Target, a bacterial NADPH-dependent reductase: MKKVLFVVGSLRKDSFNRQLAQEAAAHLAGKAKTAFLDIASVPLVNQDCENPVLPAVAELRRKVTEADALWIMTPEYNHSYPGLLKNAVDWLSRPSDPSDPERKTALAGKIVAVSGAAGGSAASFVLAKLTELLMFVRADVVEPQCGVTLDREAFTTNKLTLKDSEKATLQAEADALLAKLA

Starting design, a 63-residue minibinder: SFSDDQLERFFRINVRHSIKQGADKEEQYKEFKRFLKPFGITDPKERERVKKIFEKVMKEFFQ

Here is the predicted structure of the unmutated complex.
């Protein structure tokens, strides 16, 4: 069974984007193994610290390399992706073996789905910017992409509730991801 | 270099999100032009190939 690794771009416990990942995992149930990637324990990118490899960076790269696909769930901060997520992408897009003449990275060629929950515009700004970044680092980005607009009730209850159209798009994204894995 | 399929998916994703942002047809062409140099699409023949792919995608969203 193929493995899909969820990457949640927010640290907050029970964040809307973690809830979105849990919804997505339900669509994958029985069809793929799912797990969550810890990006919070990874230090900031620093070229002075690339060799010897830091244990947290080695573990991050190993898990992504072993996964068949990633599914990134991102908040929208300032029309962009959060610094935590950018830091993880920066480590994952650098060659892991300095002696490798092909300079392979964990992200190059990796199948990546992207979704997001935000207060406006169905997370469209962050989803566009993150897609551009992932294309640049040569990831293989899935479409469609589920963007969720959070309403005032969500912020009051801390509960993600998807509209019918958002549910349909999340299902379509899951189906497209599974089709690429087949 | 990027395959036709990779570019088509990228453009479709970008156009769909830009529409949600309120971008009109003219802004789509500005976004298209902004991607060329950073993605290494500098040769005139390559630019023409990529433009044809972009315009194919634009027909899905605009008439």
């Amino acid at each position: 069974m193929k493995k899909v690794l969820f990457v949640v771009g927010s640290l907050r416990k029970d964040s809307f984007n973690r809830q979105l990942a849990q919804e997505a995992a339900a669509h994958l149930a029985g069809k793929a193994k799912t797990a969550f990637l810890d990006i919070a324990s990874v230090p900031l990118v620093n070229q002075d610290c690339e060799n010897p490899v830091l244990p947290a960076v080695a573990e991050l790269r190993r898990k992504v390399t072993e996964a068949d696909a990633l599914w990134i769930m991102t908040p929208e901060y300032n029309h962009s992706y959060p610094g935590l997520l950018k830091n993880a992408v920066d480590w994952l897009s650098r060659p892991s073996d300095p002696s490798d003449p092909e300079r392979k990275t964990a992200l190059a060629g990796k199948i990546v789905a992207v979704s997001g929950a935000a207060g406006g515009s169905a997370a469209s700004f962050v989803l566009a910017k993150l897609t551009e970044l992932l294309m640049f680092v040569r990831a293989d980005v899935v479409e469609p992409q589920c963007g969720v607009t959070l309403d005032r009730e969500a912020f009051t209850t801390n509960k993600l509730t998807l509209k019918d159209s958002e549910k349909a798009t999340l299902q379509a994204e899951a189906d497209a991801l599974l089709a690429k894995l087949a | 270099s990027f395959s036709d399929d990779q570019l088509e998916r990228f453009f479709r994703i970008n156009v769909r999100h830009s529409i949600k942002q309120g971008a009109d047809k003219e802004e789509q062409y500005k976004e298209f032009k902004r991607f060329l140099k950073p993605f290494g699409i500098t040769d005139p023949k390559e630019r023409e190939r990529v433009k044809k792919i972009f315009e194919k995608v634009m027909k899905e969203f605009f008439q």

The site comprised a helical stretch of the target, from Ser124 to Phe136, and a neighbouring loop bearing Arg138, Asp140, Glu143 and Gln145. It offered nonpolar surface interspersed with charged and hydrogen-bonding groups. The binder's first helix supplied most contacts, while its second met target Glu132, Met135 and Phe136. Nothing was measured: all structures and effects on binding were computed.

## Round 1: F2Y + H17L

Carrying F2Y + H17L, the binder was predicted to bind more weakly than the starting design. Binder Phe2 had rested against target Met135 and Arg138, and binder His17 had hydrogen-bonded to target Gln145. The variant could not be placed reliably, leaving the responsible swap unknown.

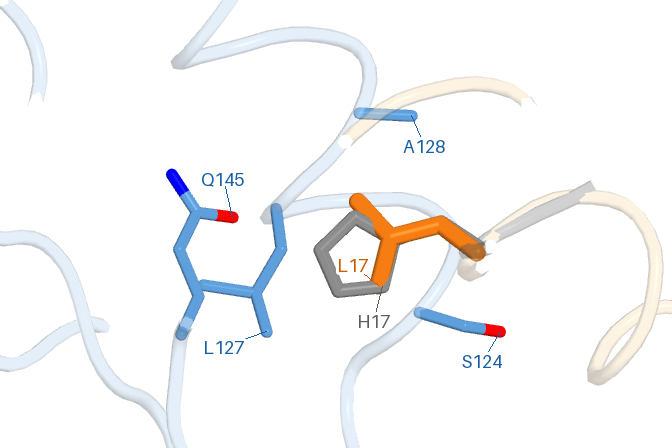
H17L beside target Ser124, Leu127, Ala128 and Gln145, with the old side chain gray, the new one orange and target residues blue. Each close-up shows one of several predicted models, with close polar atoms joined by dashes; the text follows the consensus of the predictions, so the two can differ.

## Round 2: Q21K

Q21K was predicted to be affinity-reducing. Binder Gln21 had hydrogen-bonded to the backbone of target Ser124 and lain against Phe125. A charged amine may have replaced that neutral amide poorly, although no dependable binding geometry emerged.

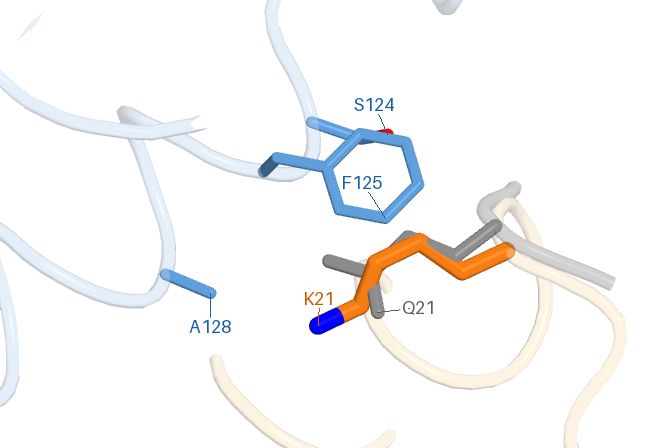
Q21K near target Ser124, Phe125 and Ala128.

## Round 3: H17N

The modelled consequence of H17N was strengthened binding, and the swap entered the working design. Binder His17 had contacted target Ser124, Leu127 and Ala128 and hydrogen-bonded to Gln145; asparagine retained only the Ser124 contact. A smaller polar group may have fitted more comfortably, but the contacts did not explain the gain.

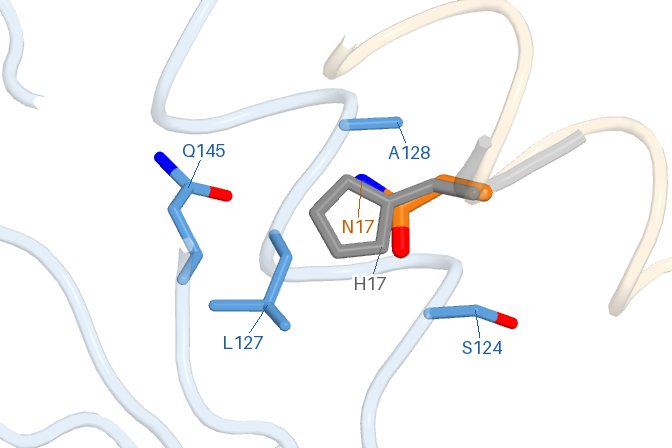
H17N beside target Ser124, Leu127, Ala128 and Gln145.

## Round 4: F2Y + N14Q

With F2Y + N14Q, the binder was expected to bind far more strongly, and both swaps were kept. In the binder's opening loop, Tyr2 preserved the packing against target Met135 and Arg138 and added a hydrogen bond to the Met135 backbone. Binder Asn14 had only grazed target Ala128, whereas the longer glutamine packed there and hydrogen-bonded to its backbone. Either bond could have contributed.

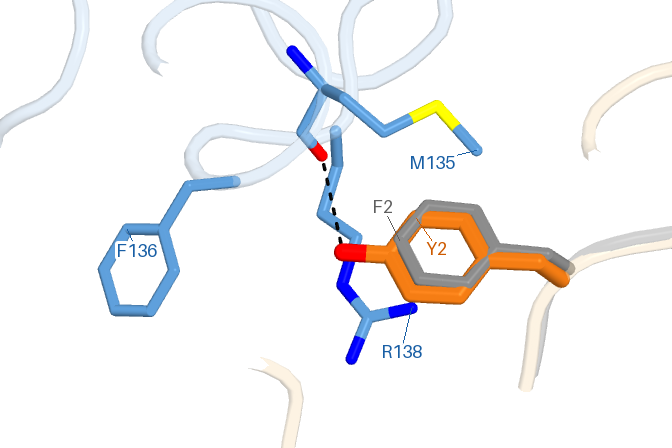
F2Y beside target Met135, Phe136 and Arg138.

## Round 5: S18H + Q28N + Q63G

S18H + Q28N + Q63G was computed to be affinity-enhancing and was carried forward. Binder His18 brushed target Ala128, where serine had made no lasting contact. Binder positions 28, in the second helix, and 63, at the terminus, stayed unengaged, so the interface offered little explanation.

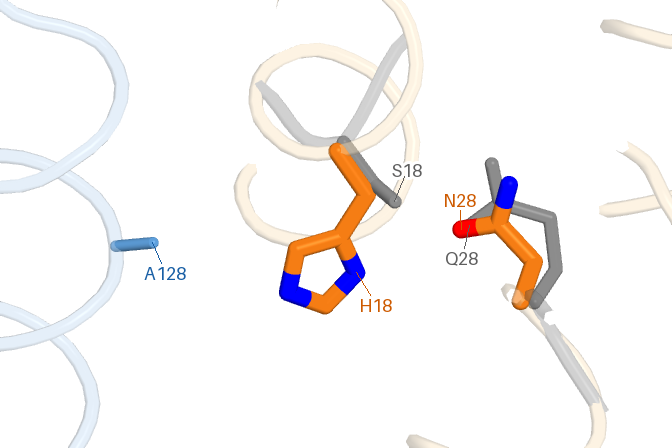
S18H and Q28N, shown with target Ala128.

## Round 6: F10M

The predicted consequence of F10M was greatly weakened binding. Phe10, in the binder's first helix, had packed against target Thr131 and Met135. The variant's placement was uncertain, but flexible methionine plausibly lacked the broad, rigid face that the ring presented.

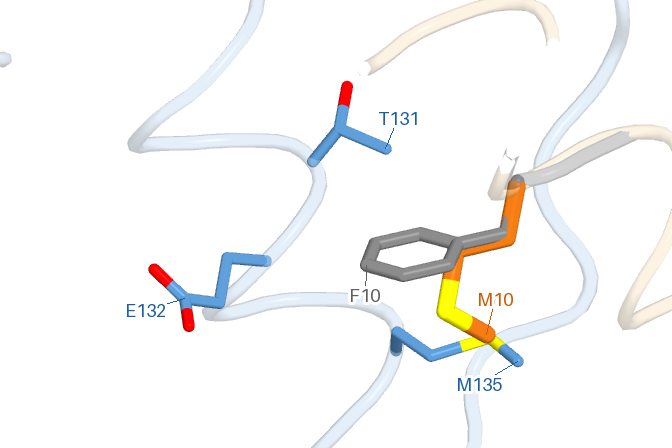
F10M laid onto the earlier design's pose, near target Thr131, Glu132 and Met135.

## Round 7: Y2F + N17Q + P38V

Carrying Y2F + N17Q + P38V, the binder was predicted to bind about as well as the working design, which stayed unchanged. Binder Phe2 lost the hydrogen bond to target Met135, while binder Gln17 gained one to target Gln145, along with wider packing. Binder Val38, like proline, skimmed target Phe136. Opposing effects may have cancelled.

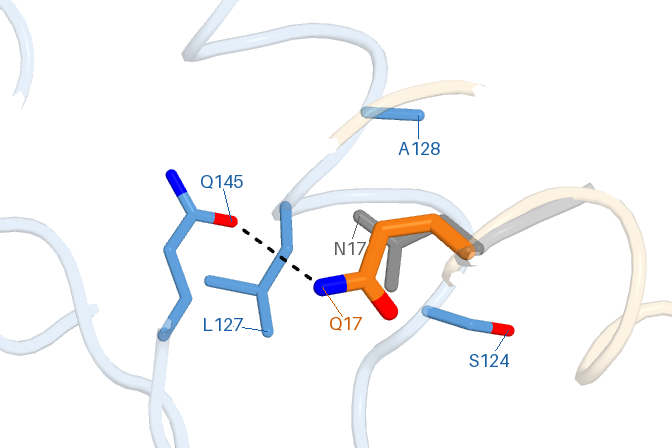
N17Q near target Ser124, Leu127, Ala128 and Gln145.

## Round 8: S1G + Q14I + G63K

S1G + Q14I + G63K was modelled as affinity-reducing. Binder Ile14 still lay against target Ala128, but its hydrocarbon side chain could not hydrogen-bond to the backbone. The terminal swaps changed no contacts, making the lost bond a plausible, though unisolated, cause.

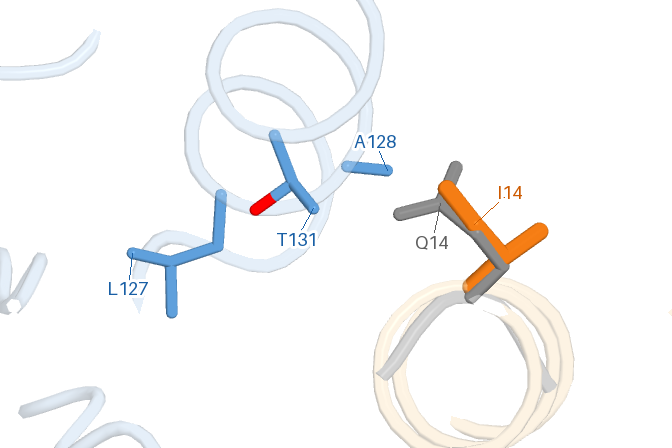
Q14I beside target Leu127, Ala128 and Thr131.

## Round 9: N17Q

The expected result of N17Q alone was weakened binding. Binder Gln17 reached beyond target Ser124 to Leu127 and Ala128 and hydrogen-bonded to Gln145, much as histidine had. Both larger residues fared worse than asparagine, suggesting that their extra contacts carried a cost, perhaps in crowding or in stripping water from polar groups.

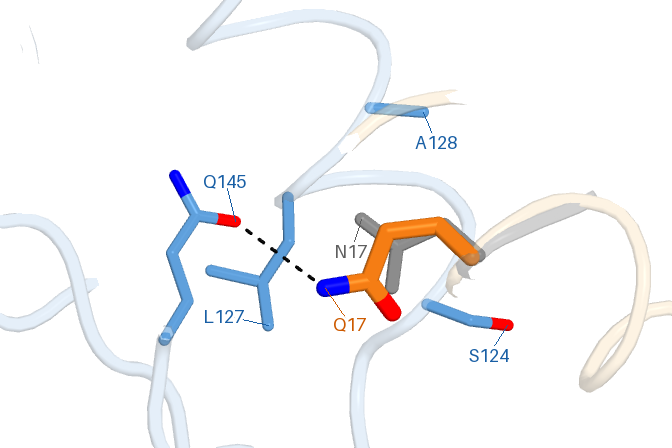
N17Q with target Ser124, Leu127, Ala128 and Gln145.

## Round 10: P38A

With P38A, the binder was predicted to bind more strongly, and it became the working design. Both proline and alanine made only glancing contact with target Phe136. The benefit may instead have arisen within the binder's second helix, since alanine restores the backbone NH that proline lacks and favors helical geometry.

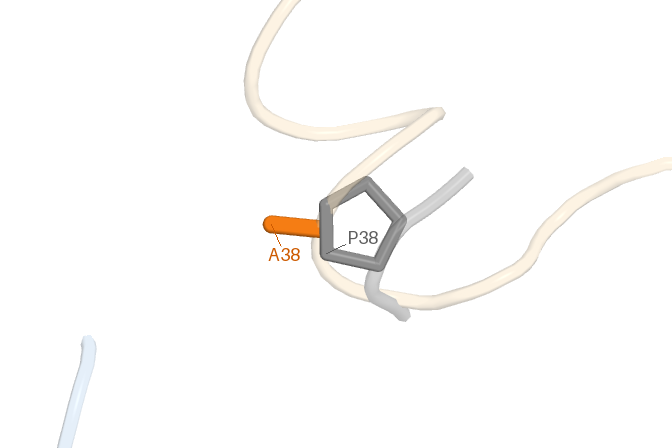
P38A, with no target residue close enough to be drawn.

## Round 11: R16H

R16H was computed to be strongly affinity-reducing. Binder Arg16 had formed a salt bridge with target Glu143, whereas histidine made no persistent contact. Shorter and mostly uncharged, it probably supplied neither the reach nor the charge to pair with the carboxylate.

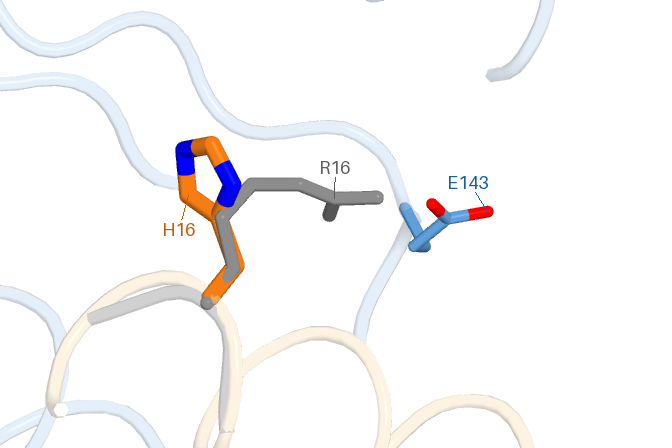
R16H near target Glu143.

## Round 12: L7K

The modelled consequence of L7K was much weaker binding. Binder Leu7 had scarcely met target Met135, and the variant had no reliable placement, so contacts explained little. Lysine may have introduced charge into nonpolar surroundings or disturbed the binder's own packing.

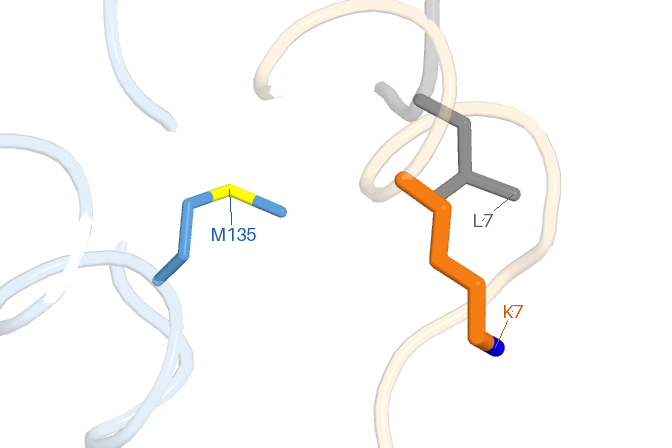
L7K near target Met135.

## Round 13: Q14Y + Q21M

Carrying Q14Y + Q21M, the binder was expected to bind far more weakly than the working design. Binder Tyr14 gave up target Ala128 and merely brushed Glu132. Binder Met21 still packed against target Ser124 and Phe125, but without the hydrogen bond. Losing both amide links to the target backbone probably mattered, although their shares could not be separated.

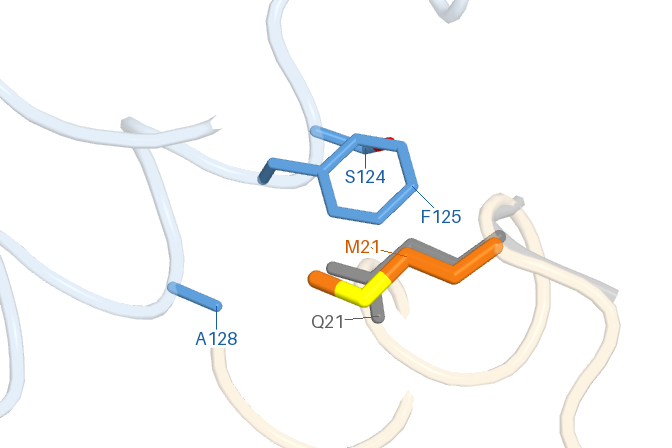
Q21M beside target Ser124, Phe125 and Ala128.

## Round 14: R9G

R9G was predicted to be sharply affinity-reducing. Binder Arg9 had formed a salt bridge with target Asp140, hydrogen-bonded to the Val141 backbone and lain against Glu143. Glycine left only faint contact with Glu143, and binder Phe10 also lost its packing against target Glu132. Arginine's interactions apparently outweighed any repulsion from nearby target Lys180, and glycine may also have loosened the helix.

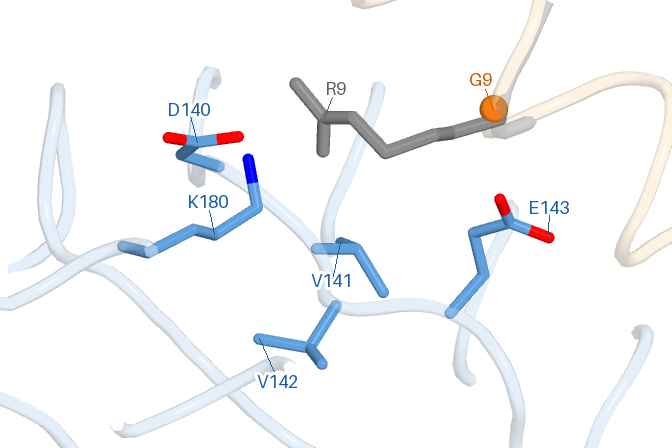
R9G with target Asp140, Val141, Glu143 and Lys180.

## Round 15: I13L

The computed consequence of I13L was greatly weakened binding. Binder Ile13 had nestled against target Thr131, Glu143 and Gln145; the leucine variant yielded no trustworthy arrangement. Because these side chains share size and nonpolar character, the position of the branch was probably decisive.

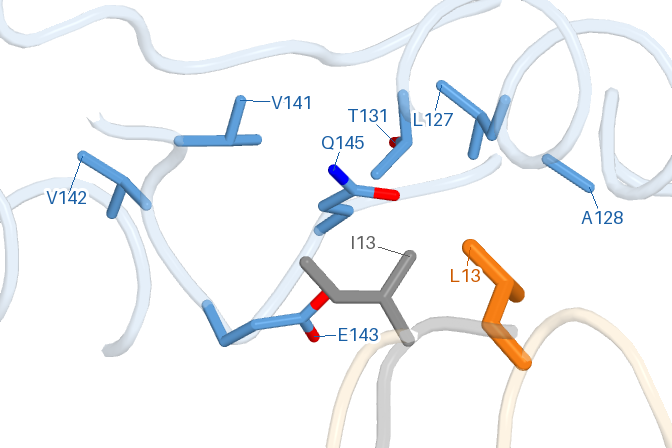
I13L among target residues including Thr131, Glu143 and Gln145.

## Round 16: F10L

With F10L, the binder was predicted to bind far more weakly. Binder Phe10 had covered target Thr131, Glu132 and Met135, and the variant could not be positioned with confidence. As with methionine, nonpolar character alone seemed insufficient to replace the aromatic ring.

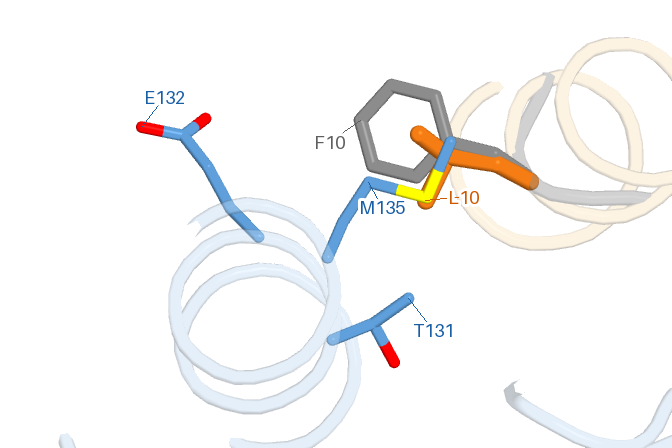
F10L laid onto the earlier design's pose, near target Thr131, Glu132 and Met135.

## The resulting design

The best design emerged in round 10 and carried F2Y + N14Q + H17N + S18H + Q28N + P38A + Q63G. It was predicted to bind far better than the start, with a confidently modelled interface.

Final sequence: SYSDDQLERFFRIQVRNHIKQGADKEENYKEFKRFLKAFGITDPKERERVKKIFEKVMKEFFG

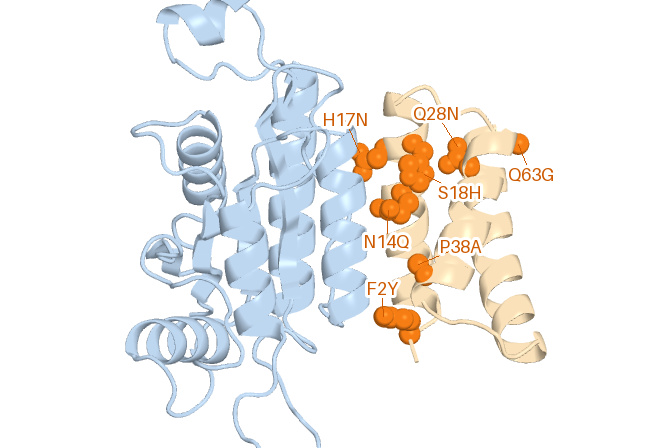
The whole final complex, with the target pale blue, the binder pale orange and side chains that differ from the start as orange spheres.

The predictions favored a closely fitted nonpolar centre, with the binder's aromatic Phe10 and beta-branched Ile13 around target Thr131. Beside it, they favored long, positive side chains, binder Arg9 and Arg16, facing target Asp140 and Glu143. Binder Arg34 paired with target Glu132, and binder Phe39 lay against target Met135 and Phe136, though neither position was varied.

Around this centre, the favored design hydrogen-bonded to the target backbone through binder Tyr2, Gln14 and Gln21, of which only Gln21 was tested alone. The predictions also preferred a small amide at binder position 17 and alanine over proline at 38. They argued against shortening the arginines at 9 and 16, reshaping the side chains at 10 and 13, replacing the glutamines at 14 and 21, putting lysine at 7, or enlarging residue 17 merely to add contacts.